# Design review: a nanobody against micrococcal nuclease

The target was micrococcal nuclease from Thermoactinomycetaceae.

Target sequence: MKRGFQLFLLVLLMAVSGCQLPSELDGLPLSETEHNQSESRNGKVLRVIDGDTLLVDVEGSKEKVRLIGVNTPETRHPEIGAQYFGKEASRYTEERLQGKRVRLETDVEERDRYGRLLAYVWLGDELFNATLIEEGMAQVMTVPPNEHYRDRFQQLQNEARKKGVGMWKEKGREGRDVEDCSGEIKGNITGDGDRIYHTRESPQYEVTQPERWFCTEKEAKAAGFRPPKGVR

Starting nanobody: EVQLVESGGGLVQPGGSLRLSCAASGFTLEVYGESWVRQAPGKGLEWVATISGFNGNIDYVDSVKGRFTISRDNAKKSLYLQMNSLRAEDTAVYYCAREDGGRDNIVYRGQGTLVTVSS

Predicted structure:
């Protein structure tokens, strides 16, 4: 049952002095202040494209925004259960962010090779990228140089696995045994779109820059990745 | 499950101090924003202070600025409100709350702890 907090808090915000004081602060020269704090921009979520990708109106410009540090499960591979949580993750992100005002914080690289804005997405005081991990709706996916929250995100994922939430249901107990994750398998997506996975035994493992990580070859295969030809 | 348990309320004279504590479980404090809200007798809920997730940014309602200090210990899963220079109008039930996307969307709160400021 919902708490009366939301309703009372909304009425309080509407009826009480909050609007006056923010209005006084809003009188500051925003362009100069925002430039000095250049890592953050306000936007409104127009559409949720999938669990980790948004269309956002950023100060009048429509931007595709890719959430830094996370990857939501695919929806096309039924074998490992990622399909269950691919739709679940998209629904979760839509329910939480569709139509909402957000603040976009950038890291070192502001855009990927597809021109998408790379961001940490703040919903009020909540870092939504972290929430996806906490709720088991996304896996950690760190792409250098955007590593600001890498270690903290990994800790959240470890805890989500232990708790068995989201995609980790029934895998949470197995996740403790797989926390060593000896199958730290790198999933590479080539420029031509080929999906190739590398185990630690692959000659290319160390030089591969992964787009995705898997714990088992079964997971990689279910996601449409194959081993390199002629090498096992 | 998410649980929040407040403590540290009591009777105090004007000008006095109290420290409120909130024990949290079932979630990671630094992921979400946490707030203190209060309800004076016969009145609606009033937002008092917030500490943001991950970056730890802090904000207060103007009436408590300089007198109240919110803090969070993520390792102890605890949220605190240090209240100094207390006034009669601070009399209220104080609630620890977890935000769900902002200060206007409180999903979880505890049972509250009563603070009475009286001579």
């Amino acid at each position: 049952m919902k708490r009366g907090f939301q309703l009372f808090l909304l009425v309080l915000l509407m009826a009480v002095s909050g609007c006056q004081l923010p209005s006084e602060l809003d009188g500051l020269p925003l362009s100069e202040t925002e430039h000095n704090q250049s890592e953050s921009r306000n936007g409104k979520v127009l559409r949720v494209i999938d669990g980790d990708t948004l269309l956002v109106d950023v100060e009048g410009s429509k931007e595709k925004v890719r959430l830094i540090g996370v990857n939501t499960p695919e929806t096309r591979h039924p074998e490992i259960g990622a399909q269950y949580f691919g739709k679940e993750a998209s629904r979760y992100t839509e329910e939480r962010l569709q139509g909402k005002r957000v603040r976009l914080e950038t890291d070192v690289e502001e855009r990927d090779r597809y021109g998408r804005l790379l961001a940490y997405v703040w919903l009020g005081d909540e870092l939504f990228n972290a929430t996806l991990i906490e709720e088991g709706m996304a896996q950690v996916m760190t792409v250098p140089p955007n590593e600001h929250y890498r270690d903290r995100f990994q800790q959240l994922q470890n805890e989500a696995r232990k708790k068995g939430v989201g995609m980790w249901k029934e895998k949470g107990r197995e996740g403790r045994d797989v926390e060593d994750c000896s199958g730290e398998i790198k999933g590479n997506i080539t420029g031509d779109g080929d999906r190739i996975y590398h185990t630690r035994e692959s000659p290319q493992y160390e030089v591969t820059q992964p787009e995705r990580w898997f714990c088992t070859e079964k997971e990689a295969k279910a996601a449409g990745f194959r081993p390199p030809k002629g090498v096992r | 499950e998410v649980q929040l348990v407040e403590s540290g309320g009591g009777l105090v004279q004007p000008g006095g101090s109290l420290r409120l504590s909130c024990a949290a479980s079932g979630f990671t404090l630094e992921v979400y924003g946490e707030s203190w809200v209060r309800q004076a007798p016969g009145k609606g809920l009033e937002w008092v202070a917030t500490i943001s997730g991950f970056n730890g940014n802090i904000d207060y309602v103007d009436s408590v600025k300089g007198r109240f200090t919110i803090s969070r210990d993520n390792a102890k899963k605890s949220l605190y409100l240090q209240m100094n220079s207390l006034r009669a109008e601070d009399t209220a039930v104080y609630y620890c709350a977890r935000e769900d996307g902002g200060r206007d969307n409180i999903v979880y709160r505890g049972q509250g702890t009563l603070v009475t400021v009286s001579s």

All structures and binding effects described here were predicted by computation, and none is an experimental finding.

## Step 1: F54M and E99L

When F54M and E99L (numbered sequentially along the chain) were modeled, the complex was greatly stabilized, and this variant became the current lead. In CDR2, M54 kept the phenylalanine's contacts with target L127, A130, Y149, R152 and L156, losing only F153 as the pose shifted. In CDR3, E99 had sat near target D125, whereas L99 made no steady contact. Relief of that charge repulsion may have helped, though neither replacement was tested alone.

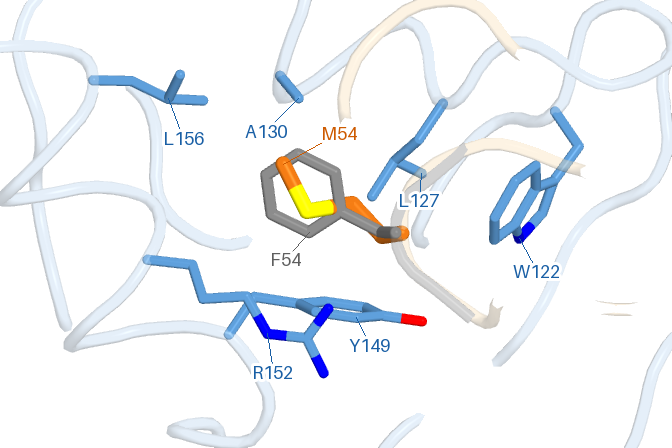
F54M near target L127, Y149 and R152, with the old binder laid onto the new pose, the old side chain gray, the new one orange and target residues blue. Each close-up shows one of several predicted models, with close polar atoms joined by dashes; only those that persist from model to model count as bonds in the text.

## Step 2: M54I and I58T

Following M54I and I58T in CDR2, the binder was predicted to bind far less tightly than the current lead. M54 had occupied a largely hydrophobic target patch, while I58 had no lasting contact. The variant could not be placed reliably, so a poor fit of branched isoleucine was only one possible cause.

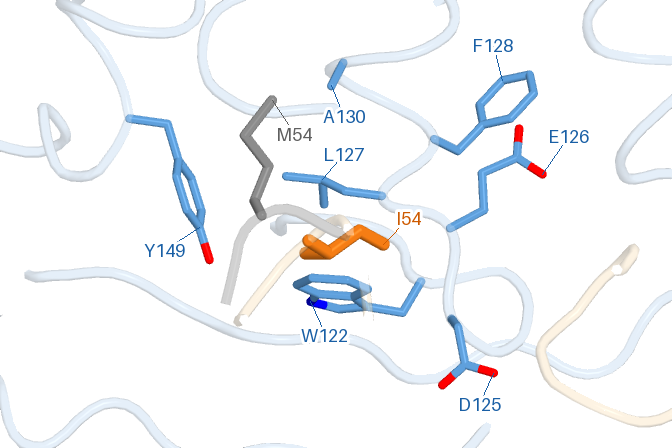
M54I laid onto the earlier design's pose, near target W122, L127, A130 and Y149.

## Step 3: Y32L and G53A

Against the current lead, the Y32L and G53A variant lost heavily on predicted affinity. Y32 in CDR1 had rested against target E126, T131 and E134 and hydrogen-bonded to E135, while G53 in CDR2 had bonded backbone to backbone with target D125. No dependable pose emerged, but leucine lacks tyrosine's hydroxyl, and alanine may have crowded the backbone pairing.

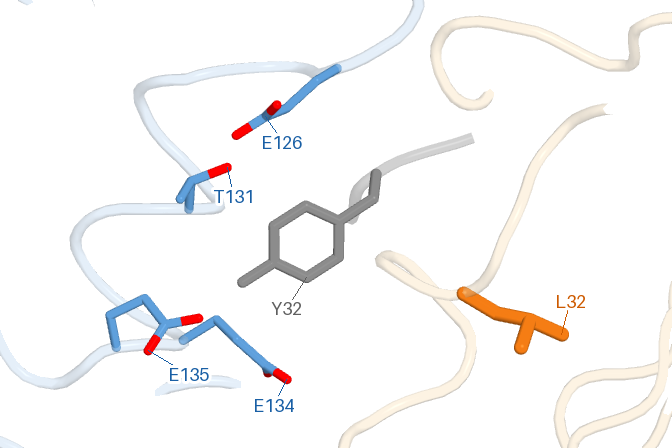
Y32L laid onto the earlier design's pose, with target E126, T131, E134 and E135.

## Step 4: E30Y and I58N

Carrying E30Y and I58N, the modeled complex appeared far less stable than the current lead. E30 in CDR1 had formed a salt bridge with target R152, which neutral tyrosine cannot reproduce. I58 had not steadily touched the target but might have supported its own loop. The variant's placement was too uncertain to settle the cause.

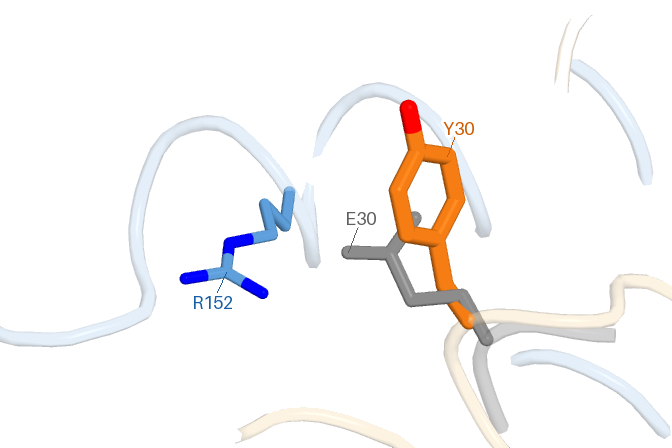
E30Y beside target R152, with the variant laid onto the earlier design's pose.

## Step 5: Y32R and S52G

What Y32R and S52G did to predicted binding, relative to the current lead, was reduce it sharply. In a shifted pose, R32 formed salt bridges with target E126, E134 and E135 and a hydrogen bond to Y92, but also approached the target's positive R96. In CDR2, G52 lost serine's hydrogen bond to target D125 and only grazed it. The new salt bridges apparently could not offset the other changes.

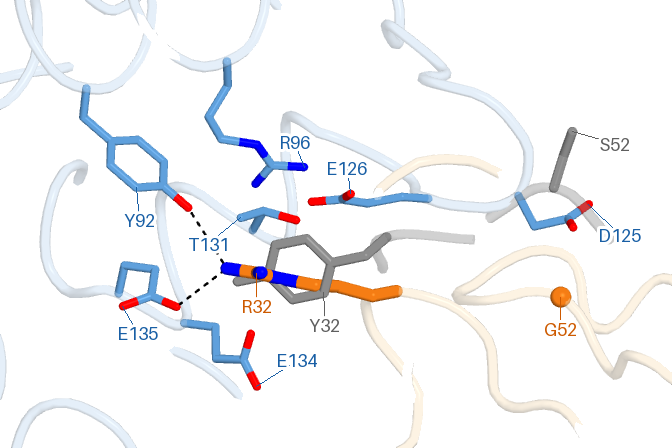
Y32R and S52G among target R96, D125, E126, E134 and E135.

## Step 6: M54W and I58L

When M54W and I58L were modeled, the complex was strongly destabilized relative to the current lead. Tryptophan may have been too bulky for methionine's place among target L127, A130 and Y149. However, the pose was unreliable, and an effect of replacing the noncontacting I58 could not be excluded.

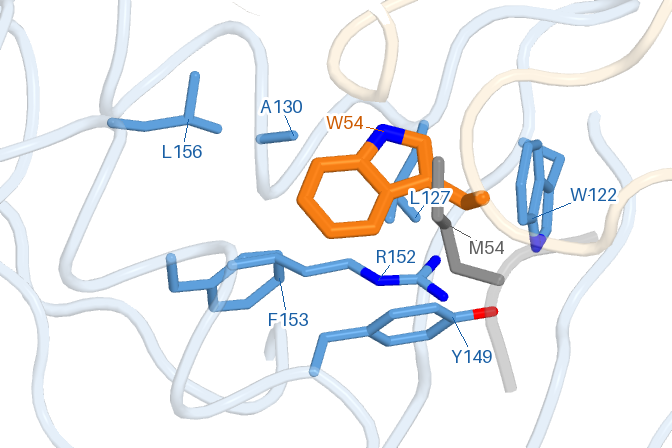
M54W with target L127, A130, Y149, F153 and L156.

## Step 7: T28K and Y32R

Following T28K and Y32R, the binder was expected to hold the target much less tightly than the current lead. T28 in CDR1 had hydrogen-bonded to target E134 and leaned on L156, and Y32 had also contacted E134. No trustworthy pose resulted, suggesting that positive charge alone was not enough for this acidic surface.

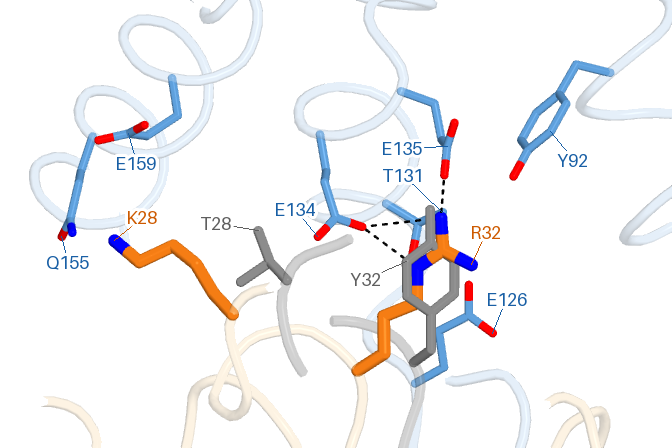
Y32R and T28K with target E126, E134, E135 and E159.

## Step 8: Y32K and R103H

Against the current lead, the Y32K and R103H variant lost by a wide margin on computed affinity. It gave up the ring that had lain against target T131 and the CDR3 arginine that had formed a salt bridge with target D125. Histidine, shorter and mostly neutral, was unlikely to keep that bridge, although the new contacts could not be established.

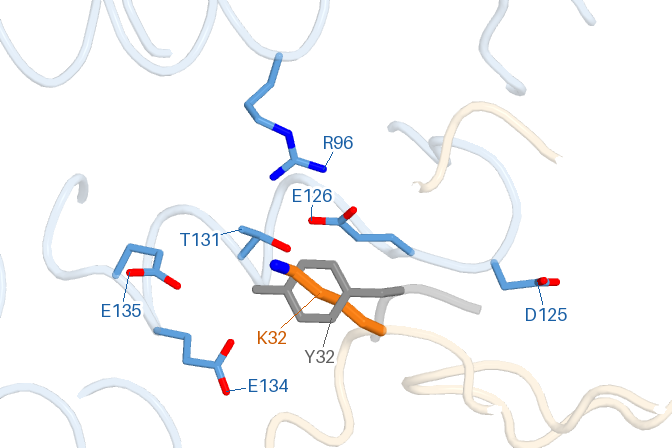
Y32K near target E126, T131, E134 and E135.

## Step 9: E30W and G53N

Carrying E30W and G53N, the predicted complex appeared much less stable than the current lead. Tryptophan removed the charge that had paired with target R152, and asparagine added a side chain where the binder's backbone had met target D125. Either could have mattered, and the binding geometry remained unresolved.

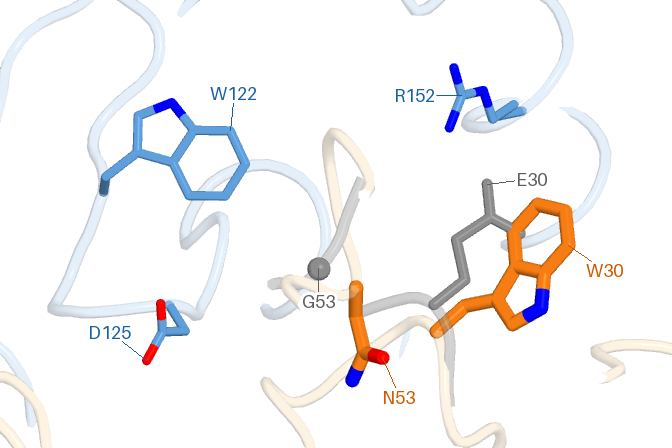
G53N and E30W laid onto the earlier design's pose, with target W122, D125 and R152.

## Step 10: G33Y and G101E

The effect of G33Y and G101E on modeled binding was to reduce it far below that of the current lead. G33 in CDR1 had only brushed target D125, and G101 in CDR3 had skimmed target L123 and G124. No convincing pose was found. Larger side chains may have lacked room, and glutamate added negative charge near an acidic target loop.

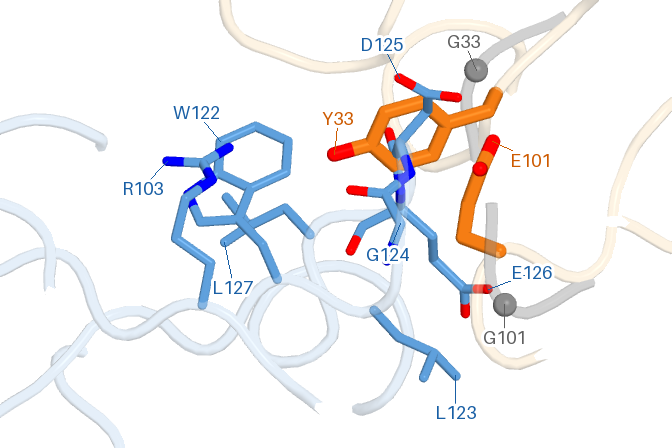
G101E and G33Y laid onto the earlier design's pose, near target L123, G124, D125 and E126.

## Step 11: F27W and S52A

When F27W and S52A were modeled, the complex was greatly destabilized compared with the current lead. In CDR1, W27 lost phenylalanine's faint contact with target E134. A52 still lay against target D125 but could not hydrogen-bond to it, and the pose moved, bringing M54 against target F153. As with S52G, the missing hydroxyl was a plausible but unisolated cause.

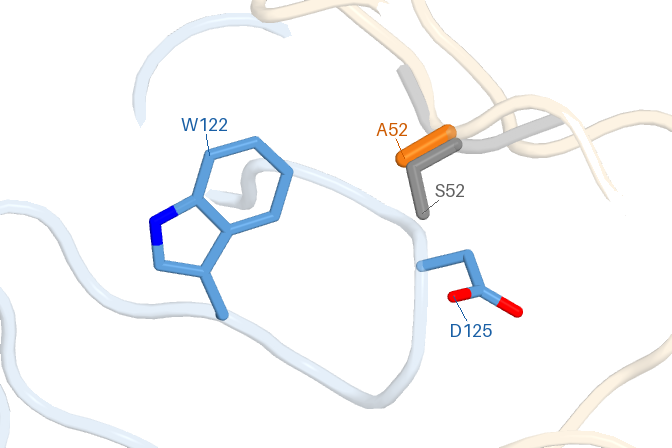
S52A beside target W122 and D125.

## Step 12: T28N and E34M

Following T28N and E34M in CDR1, the binder was predicted to bind more tightly, and it became the current lead. N28 kept the backbone hydrogen bond to target E134, trading threonine's other contacts with E134 and L156 for a hydrogen bond to E159. Position 34 made no steady contact before or after, so any contribution was probably indirect.

As the pose shifted, M54 reached target F153 and G101 paired with the backbone of target D125, although framework R72 came near the like-charged target R152. Neither replacement could be credited alone.

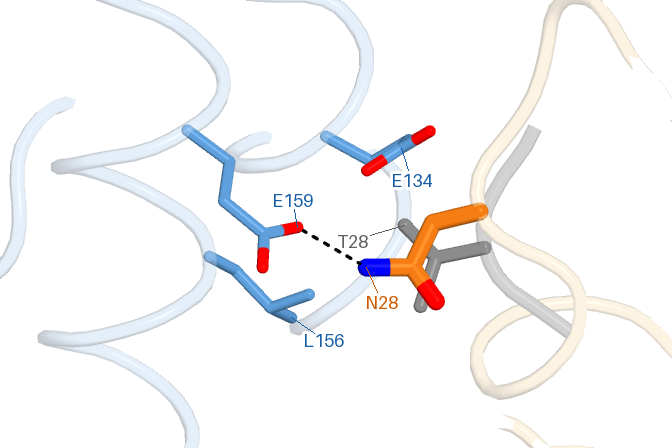
T28N with target E134, L156 and E159.

## Step 13: L99Y and D100Y

Against the current lead, the L99Y and D100Y variant fell far behind on predicted affinity. Y99 hydrogen-bonded to target D125, which leucine had hardly reached, while Y100 exchanged aspartate's salt bridge with target R96 for simple packing. In the altered pose, S52 and G101 lost their hydrogen bonds to D125, and binder K77 approached target K163. The new bond apparently did not repay those costs.

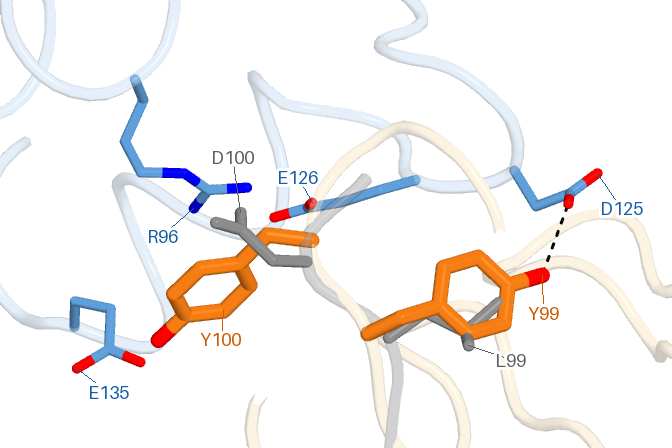
D100Y and L99Y with target R96, D125, E126 and E135.

## Step 14: N28T and M54F

Carrying N28T and M54F, both returns to starting residues, the modeled complex appeared far less stable than the current lead. T28 regained its earlier contacts with target E134 and L156 but lost the bond to E159. F54 touched the same target residues as methionine. These modest contact changes did not explain so large a drop.

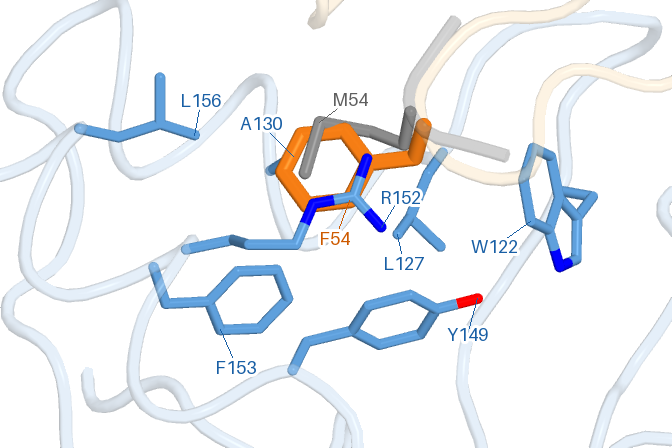
M54F among target L127, Y149, R152, F153 and L156.

## Step 15: Y32A and N55D

What Y32A and N55D did to computed binding, relative to the current lead, was reduce it greatly. A32 lost tyrosine's contacts and scarcely reached target D125. In CDR2, D55 only grazed target W122, where asparagine had packed.

The pose shifted, setting N28 against target E134 and pairing binder R98 with target E126. It also broke the links from binder N28, S52 and D100 to target E159, D125 and R96, respectively, suggesting disruption well beyond the replaced residues.

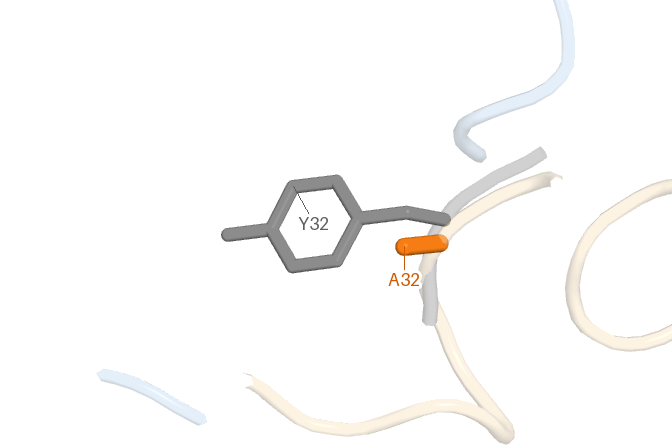
Y32A with the old binder laid onto the new pose and no target residue close enough to be drawn.

## The final design and what the predictions favored

The best design came from step 12. It carried T28N, E34M, F54M and E99L, ranked far above the start in predicted binding, and had a confidently modeled interface.

Final sequence: EVQLVESGGGLVQPGGSLRLSCAASGFNLEVYGMSWVRQAPGKGLEWVATISGMNGNIDYVDSVKGRFTISRDNAKKSLYLQMNSLRAEDTAVYYCARLDGGRDNIVYRGQGTLVTVSS

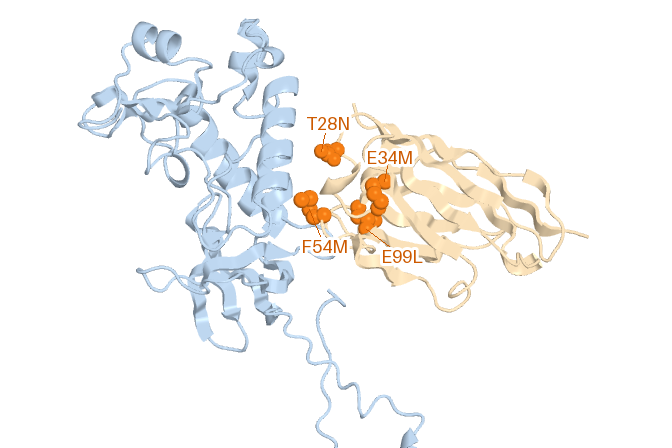
The whole final complex, with the target pale blue, the binder pale orange and side chains that differ from the start as orange spheres.

Around target D125, the predictions favored a close polar fit: packing from binder T50, a hydroxyl at 52, glycine backbones at 53 and 101, arginine at 103, and uncharged leucine at 99. Along the target's helices, they favored hydrophobic V31, flexible M54, hydrogen-bonding N28, and both the ring and hydroxyl of Y32. Binder E30 and D100 supplied negative partners for target R152 and R96, while N55 rested on target W122.

The predictions disfavored variants with basic or aliphatic residues at 32, isoleucine or aromatics at 54, larger residues at glycines 33, 53 and 101, or aromatics in place of the salt-bridging acids. Because every replacement was tested with a partner, these preferences remained inferences about the individual positions.